# A nanobody against a Mucorales NodB homology domain protein

The starting design is a nanobody (VHH) that sits against a NodB homology domain-containing protein from Mucorales, using all three CDRs and part of its framework.

Target sequence: MRSSFFIALAAVATAVSAAPLEKRAAAAKVITTCTVPGTIALTFDDGPYEYTWALAETLQKQGVVATFFINGQNWVDVNTQSVKTSAGTKTYKQVIKHVYDSGHQLASHTYSHLDLGGQSAATVKSEMQKLETIFQSTIGKIPTYMRPPSGSYDAATLQTLGELGYTAAVLWDIDSNDWRYSGISSLSNEQKNYKDVIEKDSKTNPRGHIALQHDVHQKTVEKLVPWVISYIKGKKTYKFVSVAECLGKTKNSAYRTKA

Starting nanobody: QVQLQESGGGLVQPGGSLRLSCAASGFTVRRYTMSWVRQAPGEGREWVSSIKKRNGITYYDDSVKGRFTIARDNVKNTLYLLMDSLKSDDTAVYYCTTFGLLPTTGKLEDVWGQGTQVTVSS

Co-folded model of the target and the binder:
């Protein structure tokens, strides 16, 4: 007596032919530091603001290339507001173009400065694409680098960014913490934050660095930036470059043209 | 019309606790990064703690980390500093502030309260 009943599921094998896997866009790569030794990328978040026009010119005149992570609606509404500059009253779209024309890299910081970790793909896409419209209308191209507000992301965020054409989610390894001290006259805290990282470098083969500050603060633009330039140039072993360049790429490689 | 008003300071023994309050009017505290700053007699202002706009992430100076807690109540529109394990070095006037508030004129201005005295007697 064989007492094992197998219910033969008559698999009508509908041969479910495996559909070819669609090739996915690569997720945006998280970048914390430079790969090119002896480079420093000065980066500015949360702009444009009333100090941004003059900052871009001052950096250019001093031979300093920087990277600006732009919001569309944070401290100003880029679509509706204007600011007085040394070259007359300019829209904030014109300020963004001026930063680009002054030789700096532009990158995205989301439209509204939204923390992206835990957000839906639709929300991430909306935040990025609203700002892409501004970049397209101002410089005729769209950045492929972005910085997540507050450093906030998850794996789904990076995948959605990659599908949108973003190749880098750029963090930092020097945090000036300038926003904490913007109403405090002493520069000593920001100086310490730079020194604690820079003074650990080899004098002959220093590391590369990505430094974070915010061009929305007058003290940052008028005091911290001049000090950083003097301090770093005094080492004689660093070059100020864009984030793209500190990764061994050209500035132009950090943009795409919408078809 | 934008105002900050601190309260809750006083005299306390070392190891004691205080809660500082900062009532805000004319703006919504959730929309701005809010900070506590202190100033001891004859010294410059020193940053103590911040709470970031909207997301509420908190930051502390190393000298107060683990002892102080910044919080906000968005319903009461009030910022708090809960201070535990107080030391004589914590003696100062404590200010709440927001750096770069954008008032109705569209200009960015710092907003400061009047301060509240905290004294930790040895």
């Amino acid at each position: 007596m064989r007492s094992s009943f197998f219910i033969a599921l008559a698999a009508v094998a509908t041969a479910v032919s495996a559909a070819p896997l669609e090739k996915r866009a690569a997720a945006a790569k998280v970048i914390t530091t430079c790969t090119v030794p002896g480079t420093i990328a000065l980066t500015f978040d949360d702009g444009p603001y009333e100090y941004t026009w003059a900052l871009a010119e001052t950096l250019q005149k001093q031979g300093v290339v920087a990277t600006f992570f732009i919001n569309g609606q944070n401290w100003v509404d880029v679509n509706t507001q204007s600011v007085k500059t040394s070259a007359g009253t300019k829209t904030y779209k014109q300020v963004i173009k001026h930063v680009y024309d002054s030789g700096h890299q532009l990158a995205s910081h989301t439209y509204s400065h939204l923390d992206l970790g835990g957000q839906s793909a639709a929300t991430v896409k909306s935040e990025m694409q609203k700002l892409e419209t501004i970049f397209q209308s101002t410089i005729g191209k769209i950045p492929t680098y972005m910085r997540p507000p507050s450093g906030s992301y998850d794996a789904a965020t990076l995948q959605t960014l990659g599908e949108l054409g973003y190749t880098a989610a750029v963090l930092w390894d020097i945090d000036s913490n300038d926003w904490r001290y913007s109403g405090i006259s002493s520069l000593s805290n920001e100086q310490k934050n730079y020194k604690d990282v820079i003074e650990k470098d080899s004098k002959t083969n220093p590391r590369g660095h990505i430094a974070l500050q915010h061009d929305v603060h007058q003290k940052t633009v008028e005091k911290l930036v001049p000090w950083v330039i003097s301090y770093i140039k005094g080492k004689k072993t660093y070059k100020f470059v864009s984030v793209a360049e500190c990764l061994g790429k050209t500035k132009n490689s950090a943009y795409r043209t919408k078809a | 019309q934008v105002q900050l008003q601190e309260s809750g300071g006083g005299l306390v023994q070392p190891g004691g606790s205080l809660r500082l309050s900062c009532a805000a009017s004319g703006f919504t505290v959730r929309r701005y990064t809010m900070s506590w700053v202190r100033q001891a007699p004859g010294e410059g202002r020193e940053w103590v703690s911040s709470i970031k706009k909207r997301n509420g992430i908190t930051y502390y100076d190393d000298s107060v980390k683990g002892r102080f807690t910044i919080a906000r109540d968005n319903v009461k529109n009030t910022l708090y500093l809960l201070m535990d394990s107080l030391k004589s070095d914590d003696t100062a006037v404590y200010y709440c502030t927001t750096f770069g508030l954008l008032p109705t004129t569209g200009k960015l201005e710092d907003v400061w309260g009047q301060g509240t005295q905290v004294t930790v007697s040895s």

The structures and binding changes described here all come from computation, and none has been measured at the bench. Residues are numbered sequentially along each chain, without an antibody numbering scheme.

Much of the interface gathers around a short target helix carrying Trp179, Arg180 and Tyr181. The nanobody's Thr33, Ser50, Lys52 and Tyr59 surround the tryptophan, while its Trp47 lies against the arginine and tyrosine. Nanobody Phe99 and Trp112 reach Gly183 in the following target loop. Elsewhere, nanobody Asn55 hydrogen-bonds to target Asp115, and nanobody Leu108 rests on target Tyr49 and Trp75, with a backbone hydrogen bond to Tyr49.

## CDR2 and CDR3 around the target helix

The first mutant swaps Phe99 to Leu in CDR3, where the phenylalanine lies against target Arg180 and Gly183. Predicted binding is essentially unchanged, so the starting design stays. The leucine only grazes target Trp179 and Ser182, which suggests that the ring's original contacts contribute little.

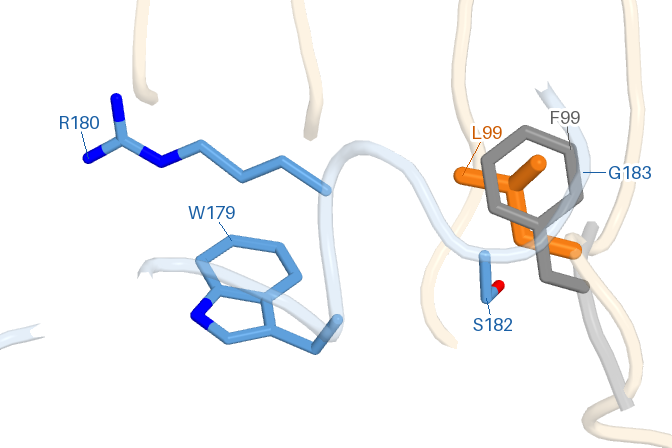
Phe99 to Leu, with the old side chain in gray, the new one in orange, and target Trp179, Arg180, Ser182 and Gly183 in blue. Here and below, any dashes link polar atoms that lie close in one sampled model; only those that persist from model to model count as bonds in the text.

In CDR2, Tyr59 to Gln replaces a ring that rests on target Trp179 and Arg180. The swap is predicted to weaken binding and is dropped. Glutamine still touches Trp179 and makes a hydrogen bond to Arg180, but apparently this does not make up for a broad aromatic face against those flat side chains.

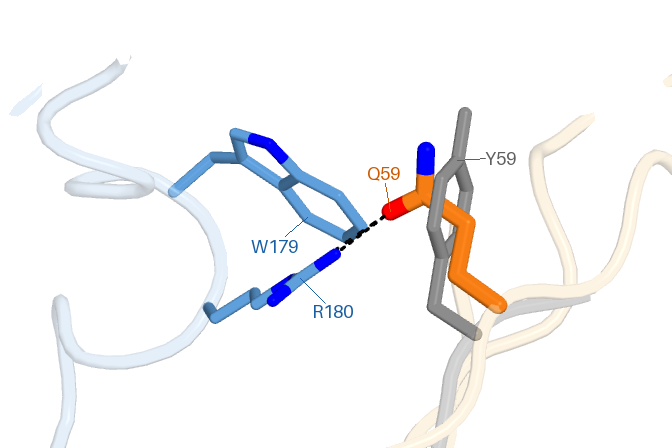
Tyr59 to Gln beside target Trp179 and Arg180.

Tyr59 to Lys takes the same ring away from Trp179 and Arg180. This is predicted to weaken binding greatly, and the tyrosine stays. The mutant cannot be placed reliably on the target, so it has no contacts to interpret. Losing the ring while bringing a positive charge near Arg180 is a plausible cause.

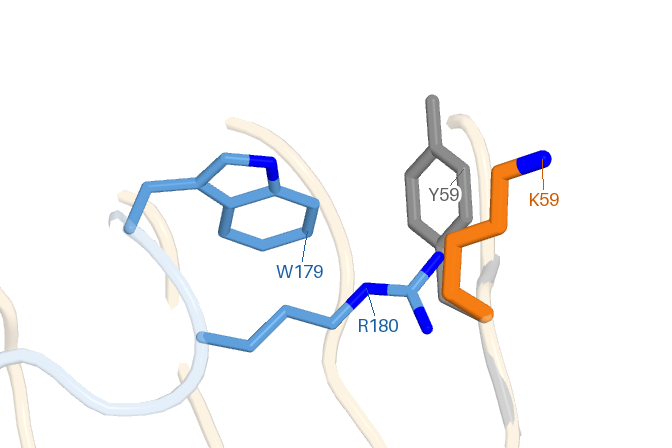
Tyr59 to Lys, with the mutant superimposed on the earlier design's pose near target Trp179 and Arg180.

The next mutant pairs Ser50 to Glu with Tyr59 to Phe. Both original CDR2 residues touch target Trp179, and the tyrosine also meets Arg180. Together the swaps are predicted to weaken binding sharply, and neither is kept. No dependable bound arrangement emerges. A larger, charged side chain at position 50 may fit poorly against the tryptophan, though its effect cannot be separated from the loss of the tyrosine hydroxyl.

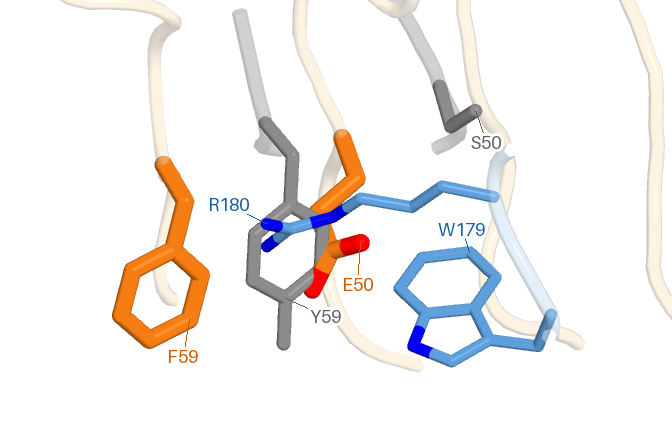
Ser50 to Glu and Tyr59 to Phe, with target Trp179 and Arg180.

Another CDR2 pair is Asn55 to Leu with Tyr59 to Arg, replacing the hydrogen-bond partner of target Asp115 and the ring on Trp179 and Arg180. Predicted binding is far weaker, so both are discarded. The pose is again uncertain. Leucine's side chain cannot hydrogen-bond, and arginine may repel Arg180; either or both could be responsible.

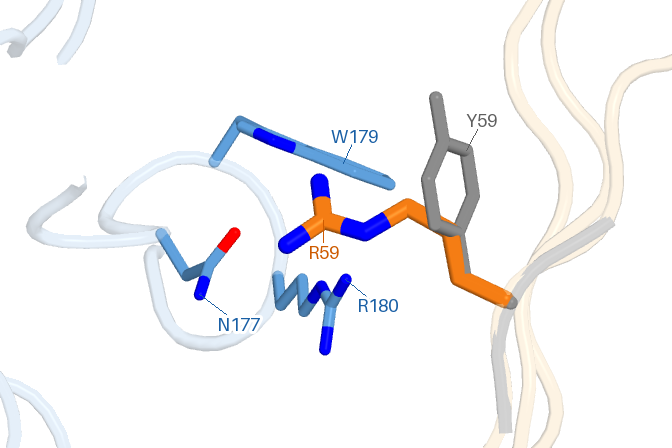
Tyr59 to Arg, with the mutant overlaid on the earlier design's pose beside target Asn177, Trp179 and Arg180.

Back in CDR3, Phe99 to His puts a smaller, polar ring in place of the one touching target Arg180 and Gly183. It is predicted to leave binding about where it was and is not adopted. Like leucine, histidine merely brushes target Trp179 and Ser182, consistent with a loosely fitted site.

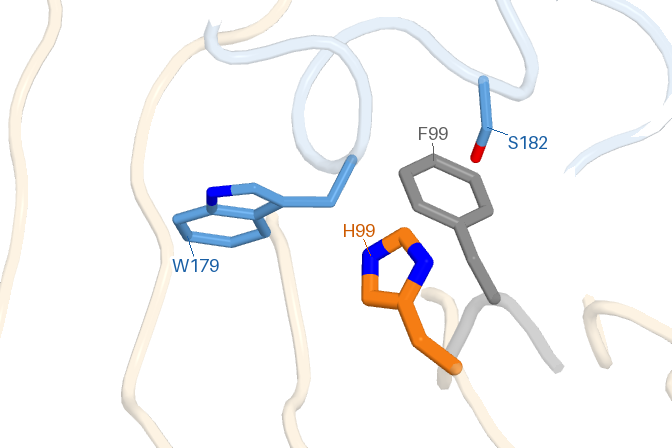
Phe99 to His near target Trp179 and Ser182, with the old nanobody superimposed on the new pose.

Phe99 to Gly removes the side chain that meets Arg180 and Gly183 altogether. The swap is predicted to weaken binding severely and is set aside. The complex has no trustworthy pose. Since other residues give up those contacts without harm, the cause may be glycine's flexibility loosening the base of CDR3.

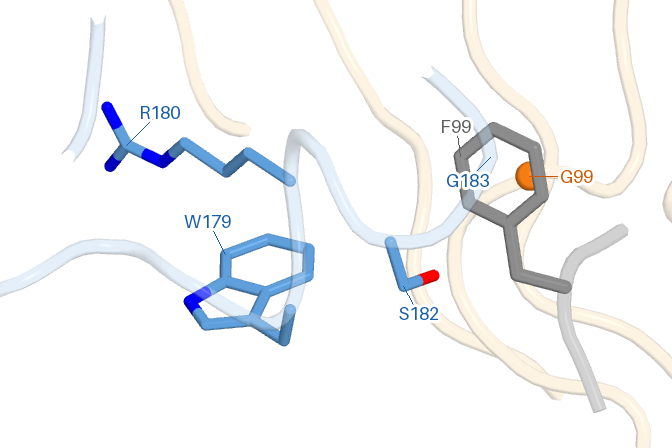
Phe99 to Gly, with target Trp179, Arg180, Ser182 and Gly183.

Asn55 to Glu comes with Tyr59 to Phe, changing the nanobody residues that bond to target Asp115 and lie on Trp179 and Arg180. The pair is predicted to weaken binding and is not carried forward. Phenylalanine keeps the tyrosine's contacts, while glutamate presses its negative charge close to Asp115. Repulsion in place of a hydrogen bond is the likelier explanation, although neither swap is tested alone.

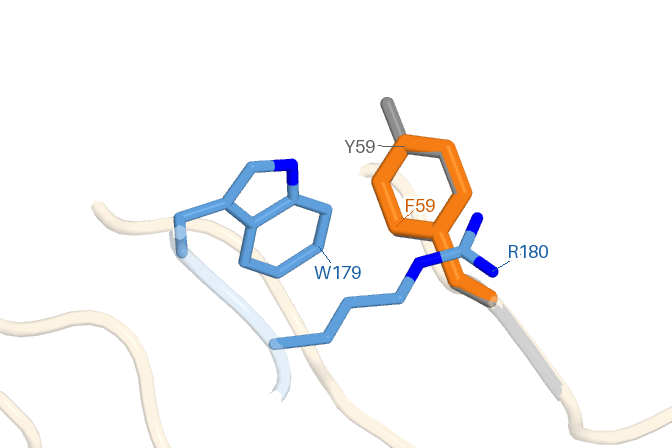
Tyr59 to Phe against target Trp179 and Arg180.

Ser50 to Gly with Phe99 to Ser trims one side chain touching target Trp179 and another touching Arg180 and Gly183. Predicted binding holds about level, leaving the start as the best design so far. Gly50 makes no lasting target contact, and Ser99 just skims target Trp75. A small residue can therefore be tolerated at 99, at least alongside Gly50.

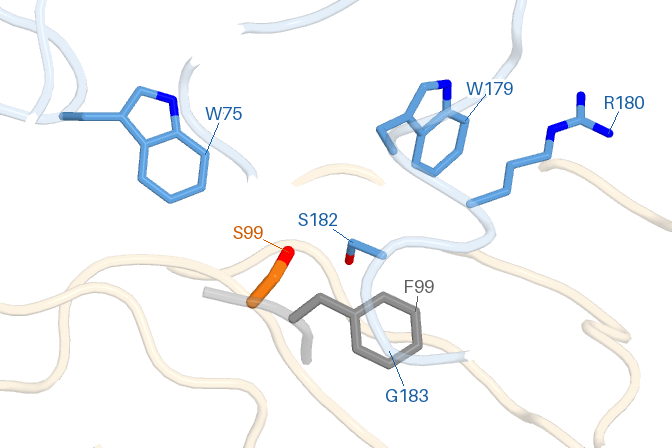
Phe99 to Ser among target Trp75, Trp179, Arg180, Ser182 and Gly183.

Phe99 to Ile exchanges the ring on Arg180 and Gly183 for a branched aliphatic side chain. This is predicted to strengthen binding, and the mutant becomes the best design so far. Isoleucine settles against target Trp179, which leucine only grazes. Branching close to the backbone may direct its hydrophobic surface toward the indole.

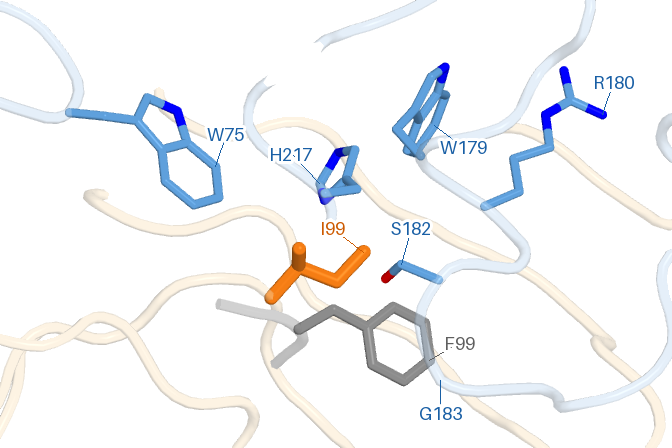
Phe99 to Ile, with target Trp75, Trp179, Arg180, Ser182, Gly183 and His217.

## CDR3 and the target loops at Gly183 and His217

With Ile99 in place, the next swap is Asp110 to Asn, at a CDR3 residue in only glancing contact with target Ser182 and Gly183. It is predicted to strengthen binding greatly and is carried forward. Asn110 touches those residues just as lightly, but the interface shifts elsewhere. Nanobody Val37 now meets target Ile184, nanobody Leu108 reaches target Val216, and Ile99 comes away from Trp179. Removing a negative charge that is costly to bury near the target backbone may let the nanobody seat differently.

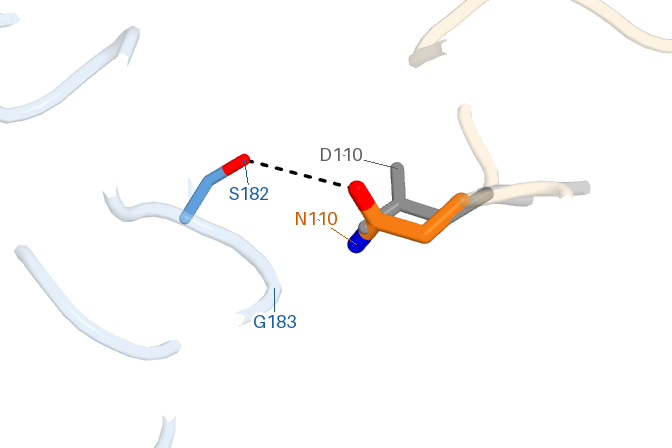
Asp110 to Asn beside target Ser182 and Gly183.

On this background, Ile99 to Ala shortens a side chain that now only brushes target Trp75, Ser182 and His217. The swap is predicted to weaken binding by a wide margin, so Ile99 stays. Alanine lightly touches target Trp179, Ser182 and His217. Nanobody Lys53 gains a hydrogen bond to target Asn74, and nanobody Leu101 meets target Tyr49. These contacts do not explain the loss.

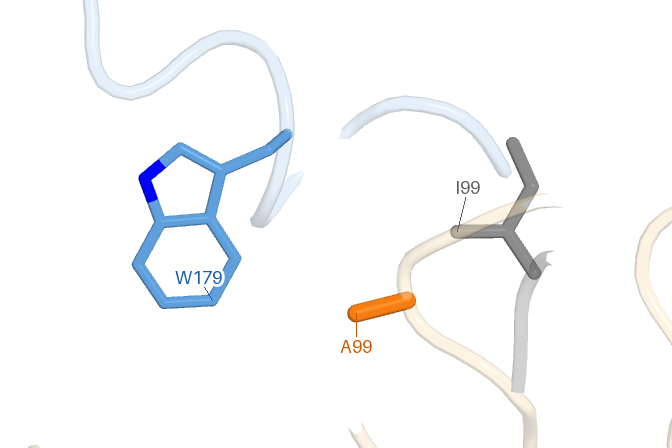
Ile99 to Ala near target Trp179, with the old nanobody overlaid on the new pose.

Ile99 to Phe restores the original ring, replacing the same light contacts with Trp75, Ser182 and His217. It is predicted to strengthen binding, giving a new best design so far that differs from the start only by Asn110. Phe99 now lies against target Val216 and His217, and Asn110 closes onto target Gly183. The preference between isoleucine and phenylalanine has reversed, probably because the shifted interface offers the ring a different surface.

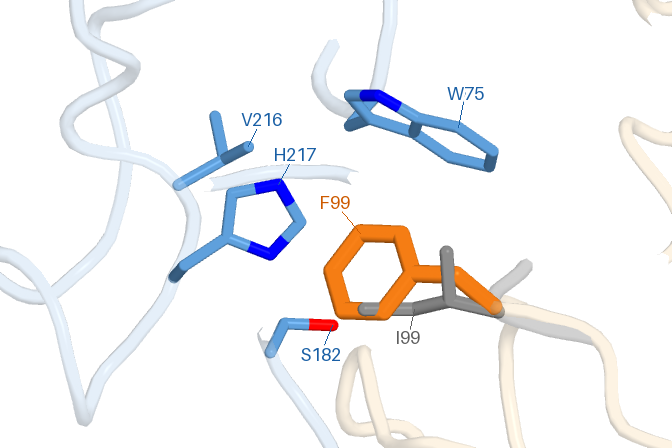
Ile99 to Phe, with target Trp75, Ser182, Val216 and His217.

## CDR1 and the CDR3 edge near target Trp75

Tyr32 to Ser in CDR1 comes together with Gly100 to Met in CDR3. Neither original residue has a persistent contact with the target. The pair is predicted to strengthen binding, and both swaps are kept. Ser32 likewise makes no lasting contact, and Met100 only grazes target Trp75. The contacts explain little here. A change in loop shape is possible, and neither swap can take the credit alone.

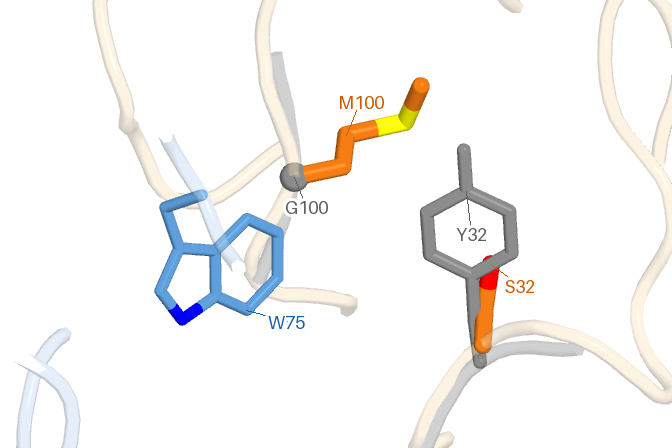
Gly100 to Met and Tyr32 to Ser, with target Trp75.

## The whole interface

The best design overall carries Tyr32 to Ser, Gly100 to Met and Asp110 to Asn: QVQLQESGGGLVQPGGSLRLSCAASGFTVRRSTMSWVRQAPGEGREWVSSIKKRNGITYYDDSVKGRFTIARDNVKNTLYLLMDSLKSDDTAVYYCTTFMLLPTTGKLENVWGQGTQVTVSS

It is predicted to bind far more strongly than the start, and its interface is modelled with confidence. The CDR2 contacts are preserved. Nanobody Asn110 hydrogen-bonds to target Ser182 and the backbone of Gly183, and nanobody Lys107 forms a salt bridge with target Glu50.

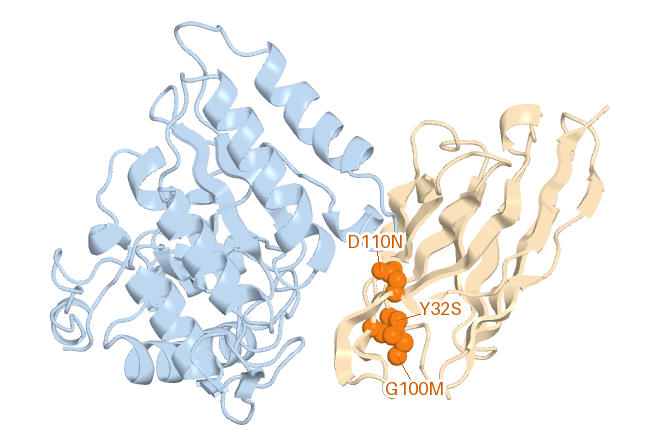
The final complex, with the target in pale blue, the nanobody in pale orange, and side chains that differ from the start as orange spheres.

The predictions favor a binder that encloses the target's Trp179 helix, with aromatic Tyr59 and small Ser50 supported by Thr33, Trp47 and Lys52. They favor neutral hydrogen-bonding side chains at 55, facing target Asp115, and especially at 110, facing Ser182 and Gly183. Hydrophobic Val37, Leu108 and Trp112 cover the neighboring target loops, though these positions are never varied. Position 99 depends on its surroundings: isoleucine is preferred with Asp110, and phenylalanine, against target Val216 and His217, with Asn110.

The swaps to avoid, by these predictions, are glutamine or lysine at 59, glycine at 99 and, alongside Asn110, alanine at 99. Glutamate at 50, glutamate or leucine at 55 and arginine at 59 also look unfavorable, though that evidence comes only from paired swaps.